# Tuning a nanobody against a Bacteroidaceae transducer protein

A tyrosine stands out on the surface of this target, a transducer protein from Bacteroidaceae, of which the sequence may be just one domain. It sits on a helix rich in acidic residues, close to a methionine-rich loop. The binder is a nanobody with three binding loops, CDR1 to CDR3.

Target sequence: MAQNMMTMNRDDLLELKKRMENALDNDLLEDESFDINEFEEEVCTMEQDLEDYLPAARSSERKLITNILQLIAKVKDEYEFFDAAAERRALFPNGEDDY

Starting nanobody: QVQLQESGGGLEQPGGSLRLSCATSGVIRSLRSVGWYRQAPGKQRELVATFIRFGGTNYADFVEGRFTISRDNAKNTVYLQMNGLRPEDTAVYYCHATRREARLGLEYDYWGQGTQVTVSS

Structure prediction before any mutation:
Amino acid sequence: MAQNMMTMNRDDLLELKKRMENALDNDLLEDESFDINEFEEEVCTMEQDLEDYLPAARSSERKLITNILQLIAKVKDEYEFFDAAAERRALFPNGEDDY
Amino acid sequence: QVQLQESGGGLEQPGGSLRLSCATSGVIRSLRSVGWYRQAPGKQRELVATFIRFGGTNYADFVEGRFTISRDNAKNTVYLQMNGLRPEDTAVYYCHATRREARLGLEYDYWGQGTQVTVSS
Repeated sequence: MAQNMMTMNRDDLLELKKRMENALDNDLLEDESFDINEFEEEVCTMEQDLEDYLPAARSSERKLITNILQLIAKVKDEYEFFDAAAERRALFPNGEDDY
Repeated sequence: QVQLQESGGGLEQPGGSLRLSCATSGVIRSLRSVGWYRQAPGKQRELVATFIRFGGTNYADFVEGRFTISRDNAKNTVYLQMNGLRPEDTAVYYCHATRREARLGLEYDYWGQGTQVTVSS
């Protein structure tokens, strides 16, 4: 049972990347079985988990993680998800948003 | 709701091997953590091995390289391969998982019912 943890992380990250690309390439809202609220929670949760990991990420992973976070931002914009960081910037344009 | 079902416990001789399985009802790669704890009679439940999402594996010091945690994402199953078993490994082994809902700021714990591992001289 000698699965390499670096390979496992990369496989998981590539799957997340593919999930986000699919959401941008297709109109998931056209699918009657699509649950927008579950998807929003999934997106927000993967974003937080990636952000929590990023400081400890290996150099080989950091570009991939950053790319995924950029895709997540586009997904949030495309699907009009609430973005707490963007909302804080809009409410506090002079930089008083570090809460 | 995540449901966890352990299997693979049993009786072994010192030096023997067992493979524990934990089937999960959720998507295992999306869990915040998933792994194994154990509890011997009269002792506190203690970590054995766990996956942290993206963060790799954590093993307790007493494992000393004898146990290996692994997972099969397609089957939503996590495994504990236990080699070099010792009498002090006798315990109930529990599968444990956490799931995060980051939008709501929540984290949920889930425990299996446990599977008995007994190592007798």

All structures here are computed, and every binding outcome is judged from those models rather than measured. Numbering runs sequentially along each chain, without an antibody scheme.

The tyrosine is the target's Y53. At the start, the binder's CDR2 lies against it, while CDR3 reaches along the helix from target E40 to D52. Substitutions are always in the binder, and each variant is compared with the parent sequence, the best design up to that point.

## Variant 1

What does R100V in CDR3 do?

Result: Predicted affinity is much lower. Binder R100 forms salt bridges with target D49 and D52, touches Q48 and hydrogen-bonds to T45 through its backbone. With valine, no reliable complex emerges. A short, uncharged side chain cannot reach and pair with the aspartates, which probably matters in this parent sequence.

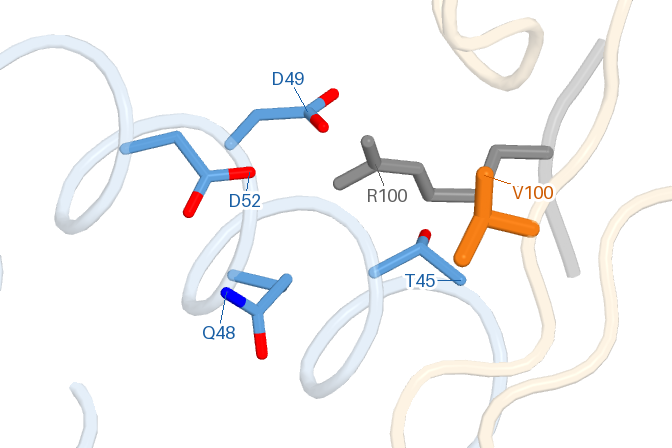
R100V beside target T45, Q48, D49 and D52, with the old side chain gray, the new one orange and target residues blue. Here and below, any dashes link polar atoms that lie close in one sampled model; only those that persist from model to model count as bonds in the text.

## Variant 2

How does L104Y in CDR3 fare?

Result: It is strongly disfavored by the calculation. Binder L104 only grazes target E41, yet the tyrosine variant has no dependable binding mode. So slight a contact does not explain the loss.

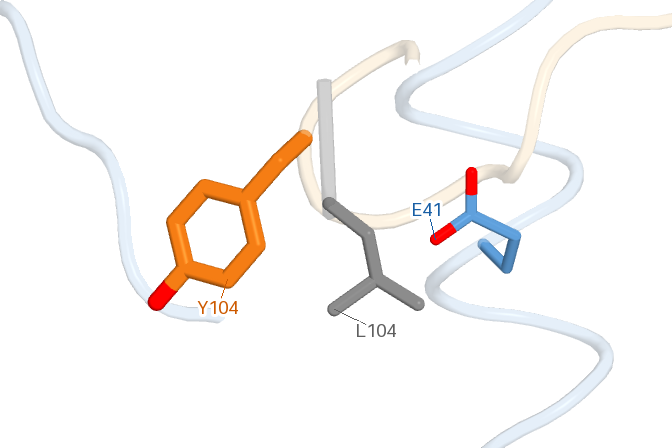
L104Y near target E41, overlaid on the parent's pose.

## Variant 3

What follows from R29Y/F54I/R103S, one substitution in each loop?

Result: This is a far poorer predicted binder, and its position on the target is uncertain. In the parent, binder R29 touches target E15, R103 pairs with E40, and F54 nestles among L13, L16, D49, L50 and Y53. Losing two positive charges and a ring could each be costly, but their effects cannot be separated.

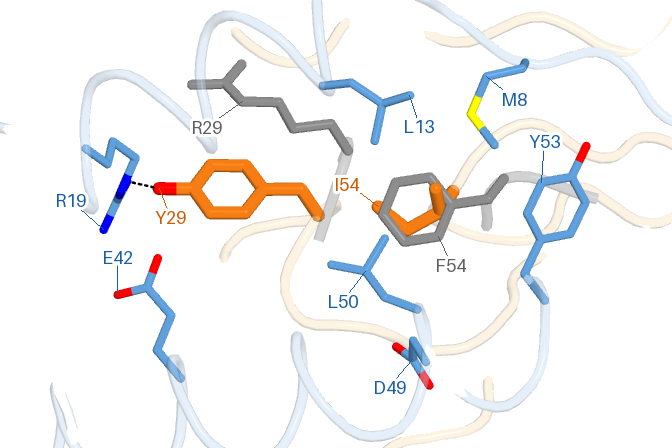
F54I and R29Y, with target residues including L13, R19, L50 and Y53.

## Variant 4

What happens with F54L/G55V in CDR2 plus R100T in CDR3?

Result: Predicted affinity is higher, and this variant becomes the parent sequence. The binder shifts on the target. Its L54 gives up phenylalanine's contacts with target L13, L16 and D49, keeps L50 and Y53, and adds M46. Where G55 merely brushed Y53, V55 rests against M6, M8 and Y53. Both new residues make backbone hydrogen bonds with target N9.

Binder T100 retains only the Q48 contact, but R32 now pairs with D52 as well as D49, so arginine at 100 is dispensable in this arrangement. Binder F51 and T57 lose their contacts with target M8 and M5. Valine's fit among nonpolar side chains may help, though no substitution is tested alone.

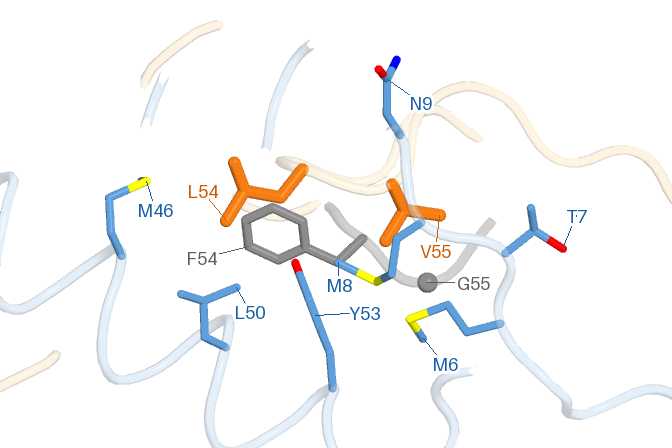
F54L and G55V among target M6, M8, N9, M46, L50 and Y53.

## Variant 5

How does R32Q/L54N/T100V, spanning all three loops, compare?

Result: The combination is predicted to impair binding severely, leaving no credible pose. Glutamine cannot reproduce binder R32's salt bridges with target D49 and D52. Asparagine brings a polar amide to the greasy site by M46 and L50, and valine removes a hydroxyl near Q48. Any of these could contribute.

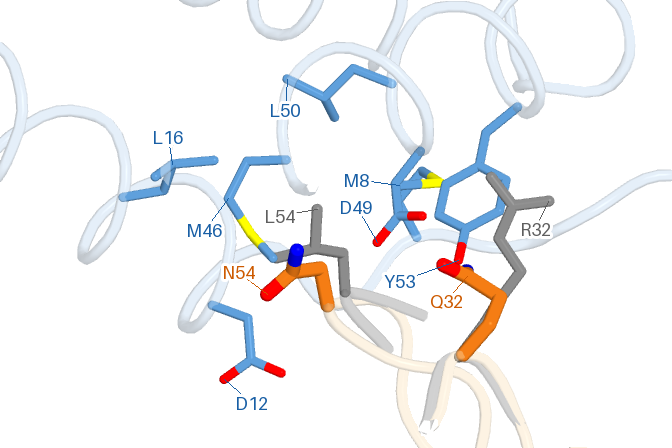
L54N and R32Q overlaid on the parent's pose, near target M46, D49, L50 and Y53.

## Variant 6

What is the effect of R32K/L54F/E101N?

Result: The set is predicted to be highly deleterious. Lysine keeps the charge facing target D49 and D52 but lacks arginine's broad hydrogen-bonding head. Phenylalanine, accommodated at the start, may fit less well beside binder V55. Binder E101 hardly meets target Q48. Without a trustworthy complex, the cause stays open.

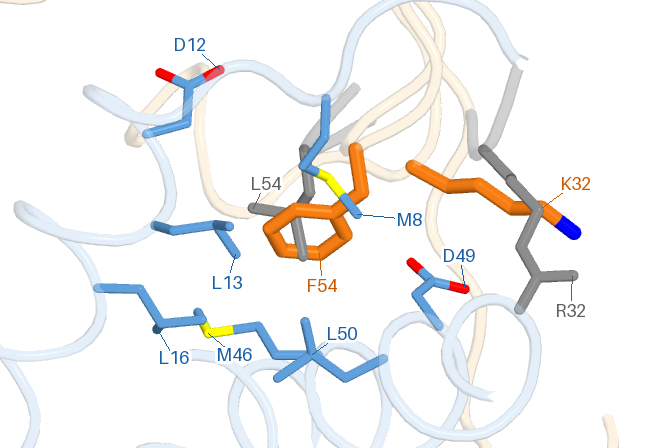
L54F and R32K, with target L13, L16, M46, D49 and L50.

## Variant 7

What about R32K in CDR1 with R53Y/G56A in CDR2?

Result: Predicted affinity is far lower, and the model cannot place the binder with confidence. Binder R53 lies against target M46 and forms a salt bridge with D49, which tyrosine cannot do. G56 has no consistent contact. Altering both arginines that engage D49 is a plausible cause.

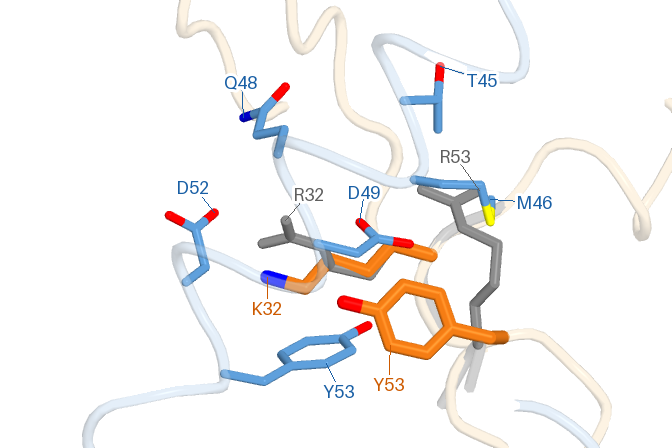
R53Y and R32K overlaid on the parent's pose, by target M46, D49, D52 and Y53.

## Variant 8

How does R32K fare alongside E101N/A102P in CDR3?

Result: The calculation heavily disfavors this variant and finds no settled pose. Binder A102 touches target C44, and its backbone hydrogen-bonds to Q48. Proline lacks a backbone NH and restricts the loop, so it may disturb that bond, although the other substitutions could also be responsible.

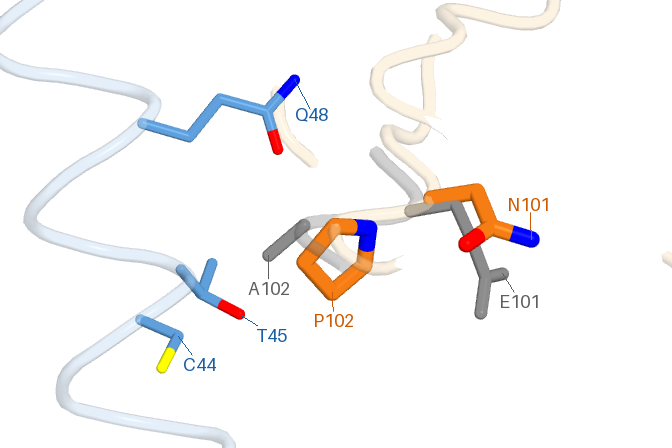
A102P and E101N overlaid on the parent's pose, beside target C44, T45 and Q48.

## Variant 9

What does I52Y in CDR2 do together with T100N/L106E in CDR3?

Result: The variant is a much poorer predicted binder, with no convincing complex. In the parent, binder I52 leans on target Y53, while T100 and the L106 backbone engage Q48. A larger ring might crowd Y53, and the acidic helix might repel an added glutamate.

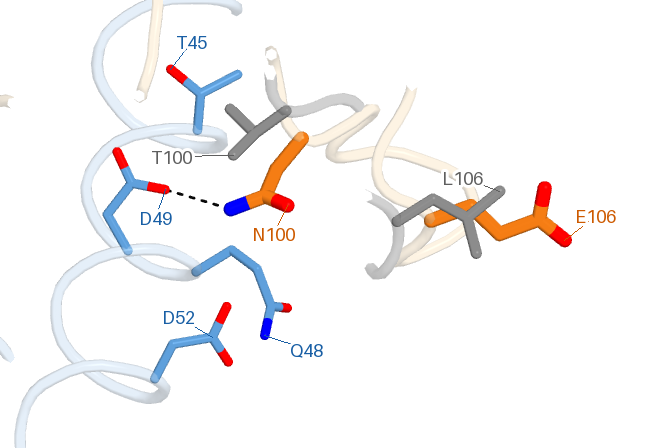
T100N and L106E near target T45, Q48, D49 and D52.

## Variant 10

What comes of L54F/E101R/A102P?

Result: These substitutions are predicted to impair binding greatly, and the pose becomes unreliable. Arginine at 101 should suit an acidic target, but the parent's glutamate there only skims Q48. Any benefit may be outweighed by disturbing binder L54's fit against target M46 and L50, or A102's bond to Q48.

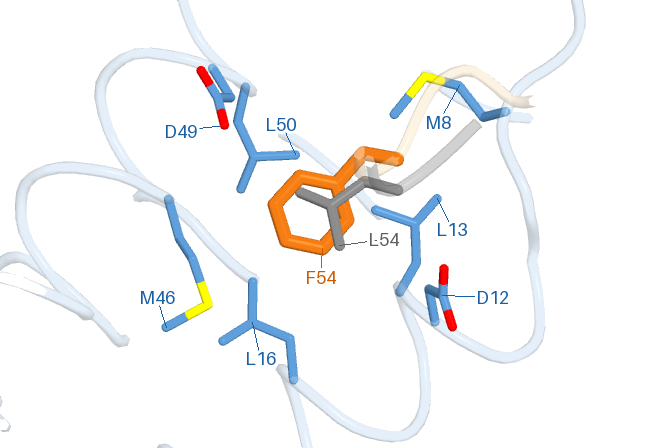
L54F, with target M8, L13, L16, M46 and L50.

## Variant 11

What does L54M in CDR2 do by itself?

Result: Predicted affinity is much lower. Leucine sits against target M46, L50 and Y53, whereas methionine yields no well-defined complex. Both are hydrophobic, so in this parent sequence the site appears sensitive to shape, preferring branched leucine to a longer, flexible chain.

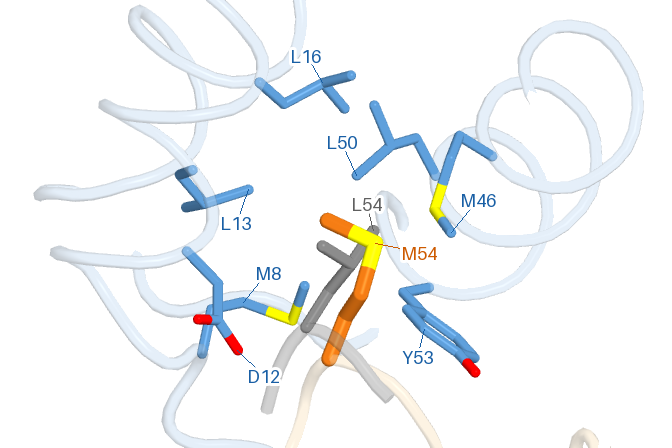
L54M among target M8, L16, M46, L50 and Y53.

## Variant 12

How does G56T in CDR2 compare?

Result: It is predicted to be highly beneficial and is carried forward as the parent sequence. Glycine makes no lasting contact, but threonine touches target T7 and N9. It hydrogen-bonds to the T7 backbone through both its own backbone and its hydroxyl. This probably extends the pairing that binder L54 and V55 make with the target's loop.

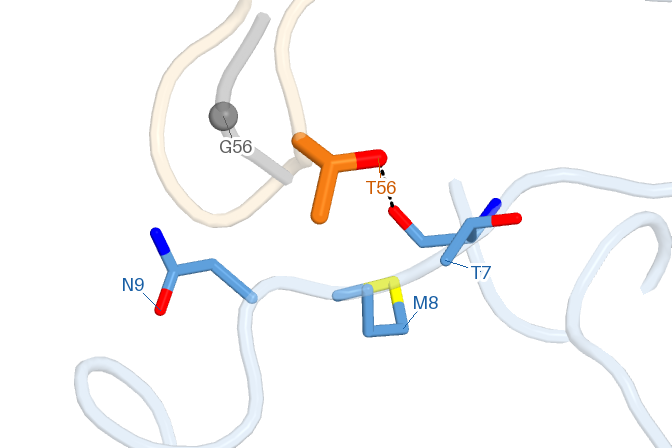
G56T beside target T7, M8 and N9.

## Variant 13

What happens with T56I at the same position?

Result: Isoleucine is strongly disfavored by the calculation, and no reliable pose remains. It branches like threonine but is larger and has no hydroxyl for the target T7 backbone. The missing bond and the extra bulk may both count.

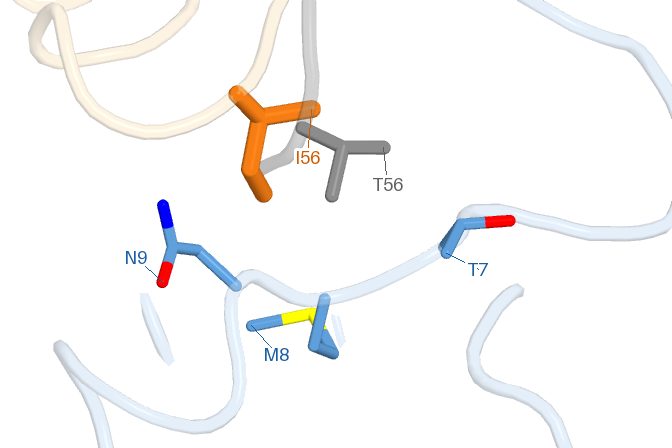
T56I overlaid on the parent's pose, next to target T7, M8 and N9.

## Variant 14

What is the outcome of R32K in CDR1 with I52V/N58D in CDR2?

Result: This is a far poorer predicted binder. Binder K32 keeps target D52 and Y53 but loses arginine's salt bridge to D49 and its hydrogen bond to the Q48 backbone. Binder T100, A102 and L106 also release Q48. V52 still touches Y53, and position 58 has no steady contact before or after. The contacts point toward R32K, though it is never tested alone.

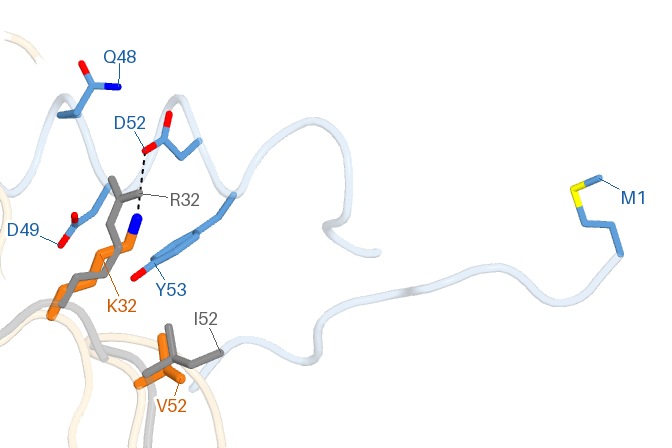
R32K and I52V, with target Q48, D49, D52 and Y53.

## Variant 15

How does A102N in CDR3 perform?

Result: It is predicted to be very deleterious. Asparagine keeps the contact with target C44 and adds hydrogen bonds to T45 and the E41 backbone. However, the binder moves, and its backbone bonds from positions 102 and 106 to target Q48 disappear. The new bonds seem not to repay that loss.

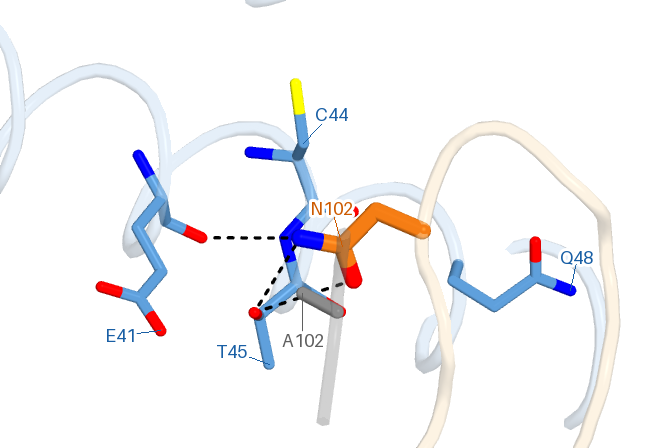
A102N among target E41, C44, T45 and Q48.

## Variant 16

What follows from L54V/T56H in CDR2 with G105S in CDR3?

Result: Predicted affinity is far lower, with the binding mode unresolved. Valine may be too short to reach target M46 and L50, and histidine replaces the hydroxyl bonded to T7 with a bulky ring. Binder G105 scarcely touches target Q48. The individual effects are unknown.

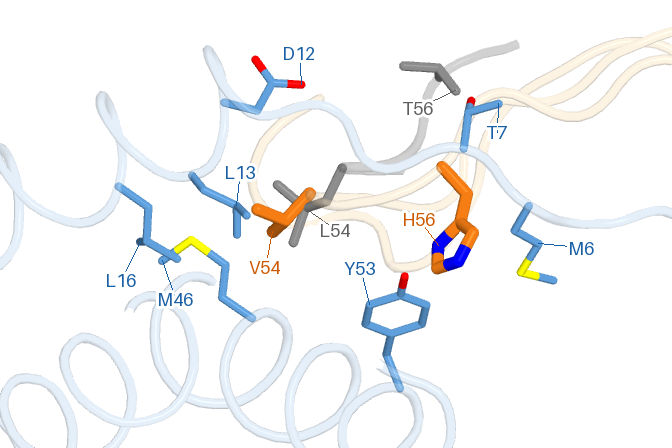
L54V and T56H, with target M6, T7, M46 and Y53.

## Variant 17

What does N58H in CDR2 change?

Result: It is predicted to be neutral, so the parent sequence stays. Neither asparagine nor histidine contacts the target consistently, which may explain the tolerance. Binder R103 gains a contact with target F82, without evident benefit.

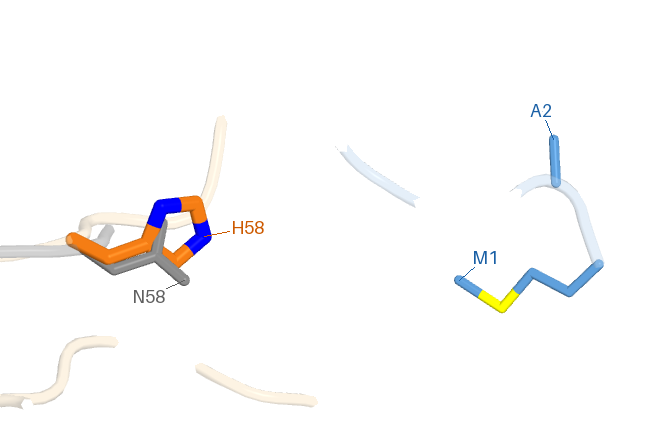
N58H, shown with target M1 and A2.

## What this target wants from a binder

The best design is variant 12, which carries F54L/G55V/G56T/R100T. Its predicted affinity is much higher than that of the starting nanobody, and its interface is modelled with confidence.

Final sequence: QVQLQESGGGLEQPGGSLRLSCATSGVIRSLRSVGWYRQAPGKQRELVATFIRLVTTNYADFVEGRFTISRDNAKNTVYLQMNGLRPEDTAVYYCHATRTEARLGLEYDYWGQGTQVTVSS

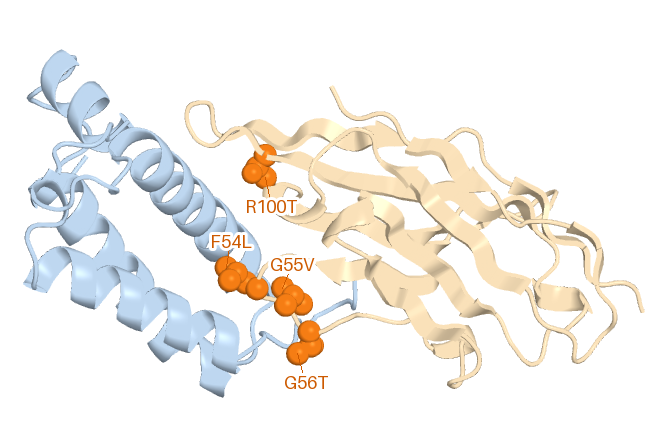
The final complex, with the target pale blue, the binder pale orange and side chains that differ from the start as orange spheres.

The predictions favor a CDR2 that pairs with the backbone of target T7 and N9 while covering the nonpolar surface around Y53. Leucine at binder position 54 meets target M46, L50 and Y53, and valine at 55 meets M6, M8 and Y53. Threonine at 56, with its small size and hydroxyl, gives the clearest single gain.

Along the acidic helix, the favored design has arginines at binder positions 32 and 53 for target D49, with R32 also reaching D52 and R103 pairing with E40. Small residues at 100 and 102 sit by target Q48, which hydrogen-bonds to the binder backbone at 102 and 106.

The calculations argue against methionine at 54, isoleucine at 56 and asparagine at 102, and, in the starting design, valine at 100 and tyrosine at 104. Every variant that replaces R32 is also disfavored, though always alongside other substitutions. On this target, neither similar chemistry nor added hydrogen bonds guarantees a better predicted binder.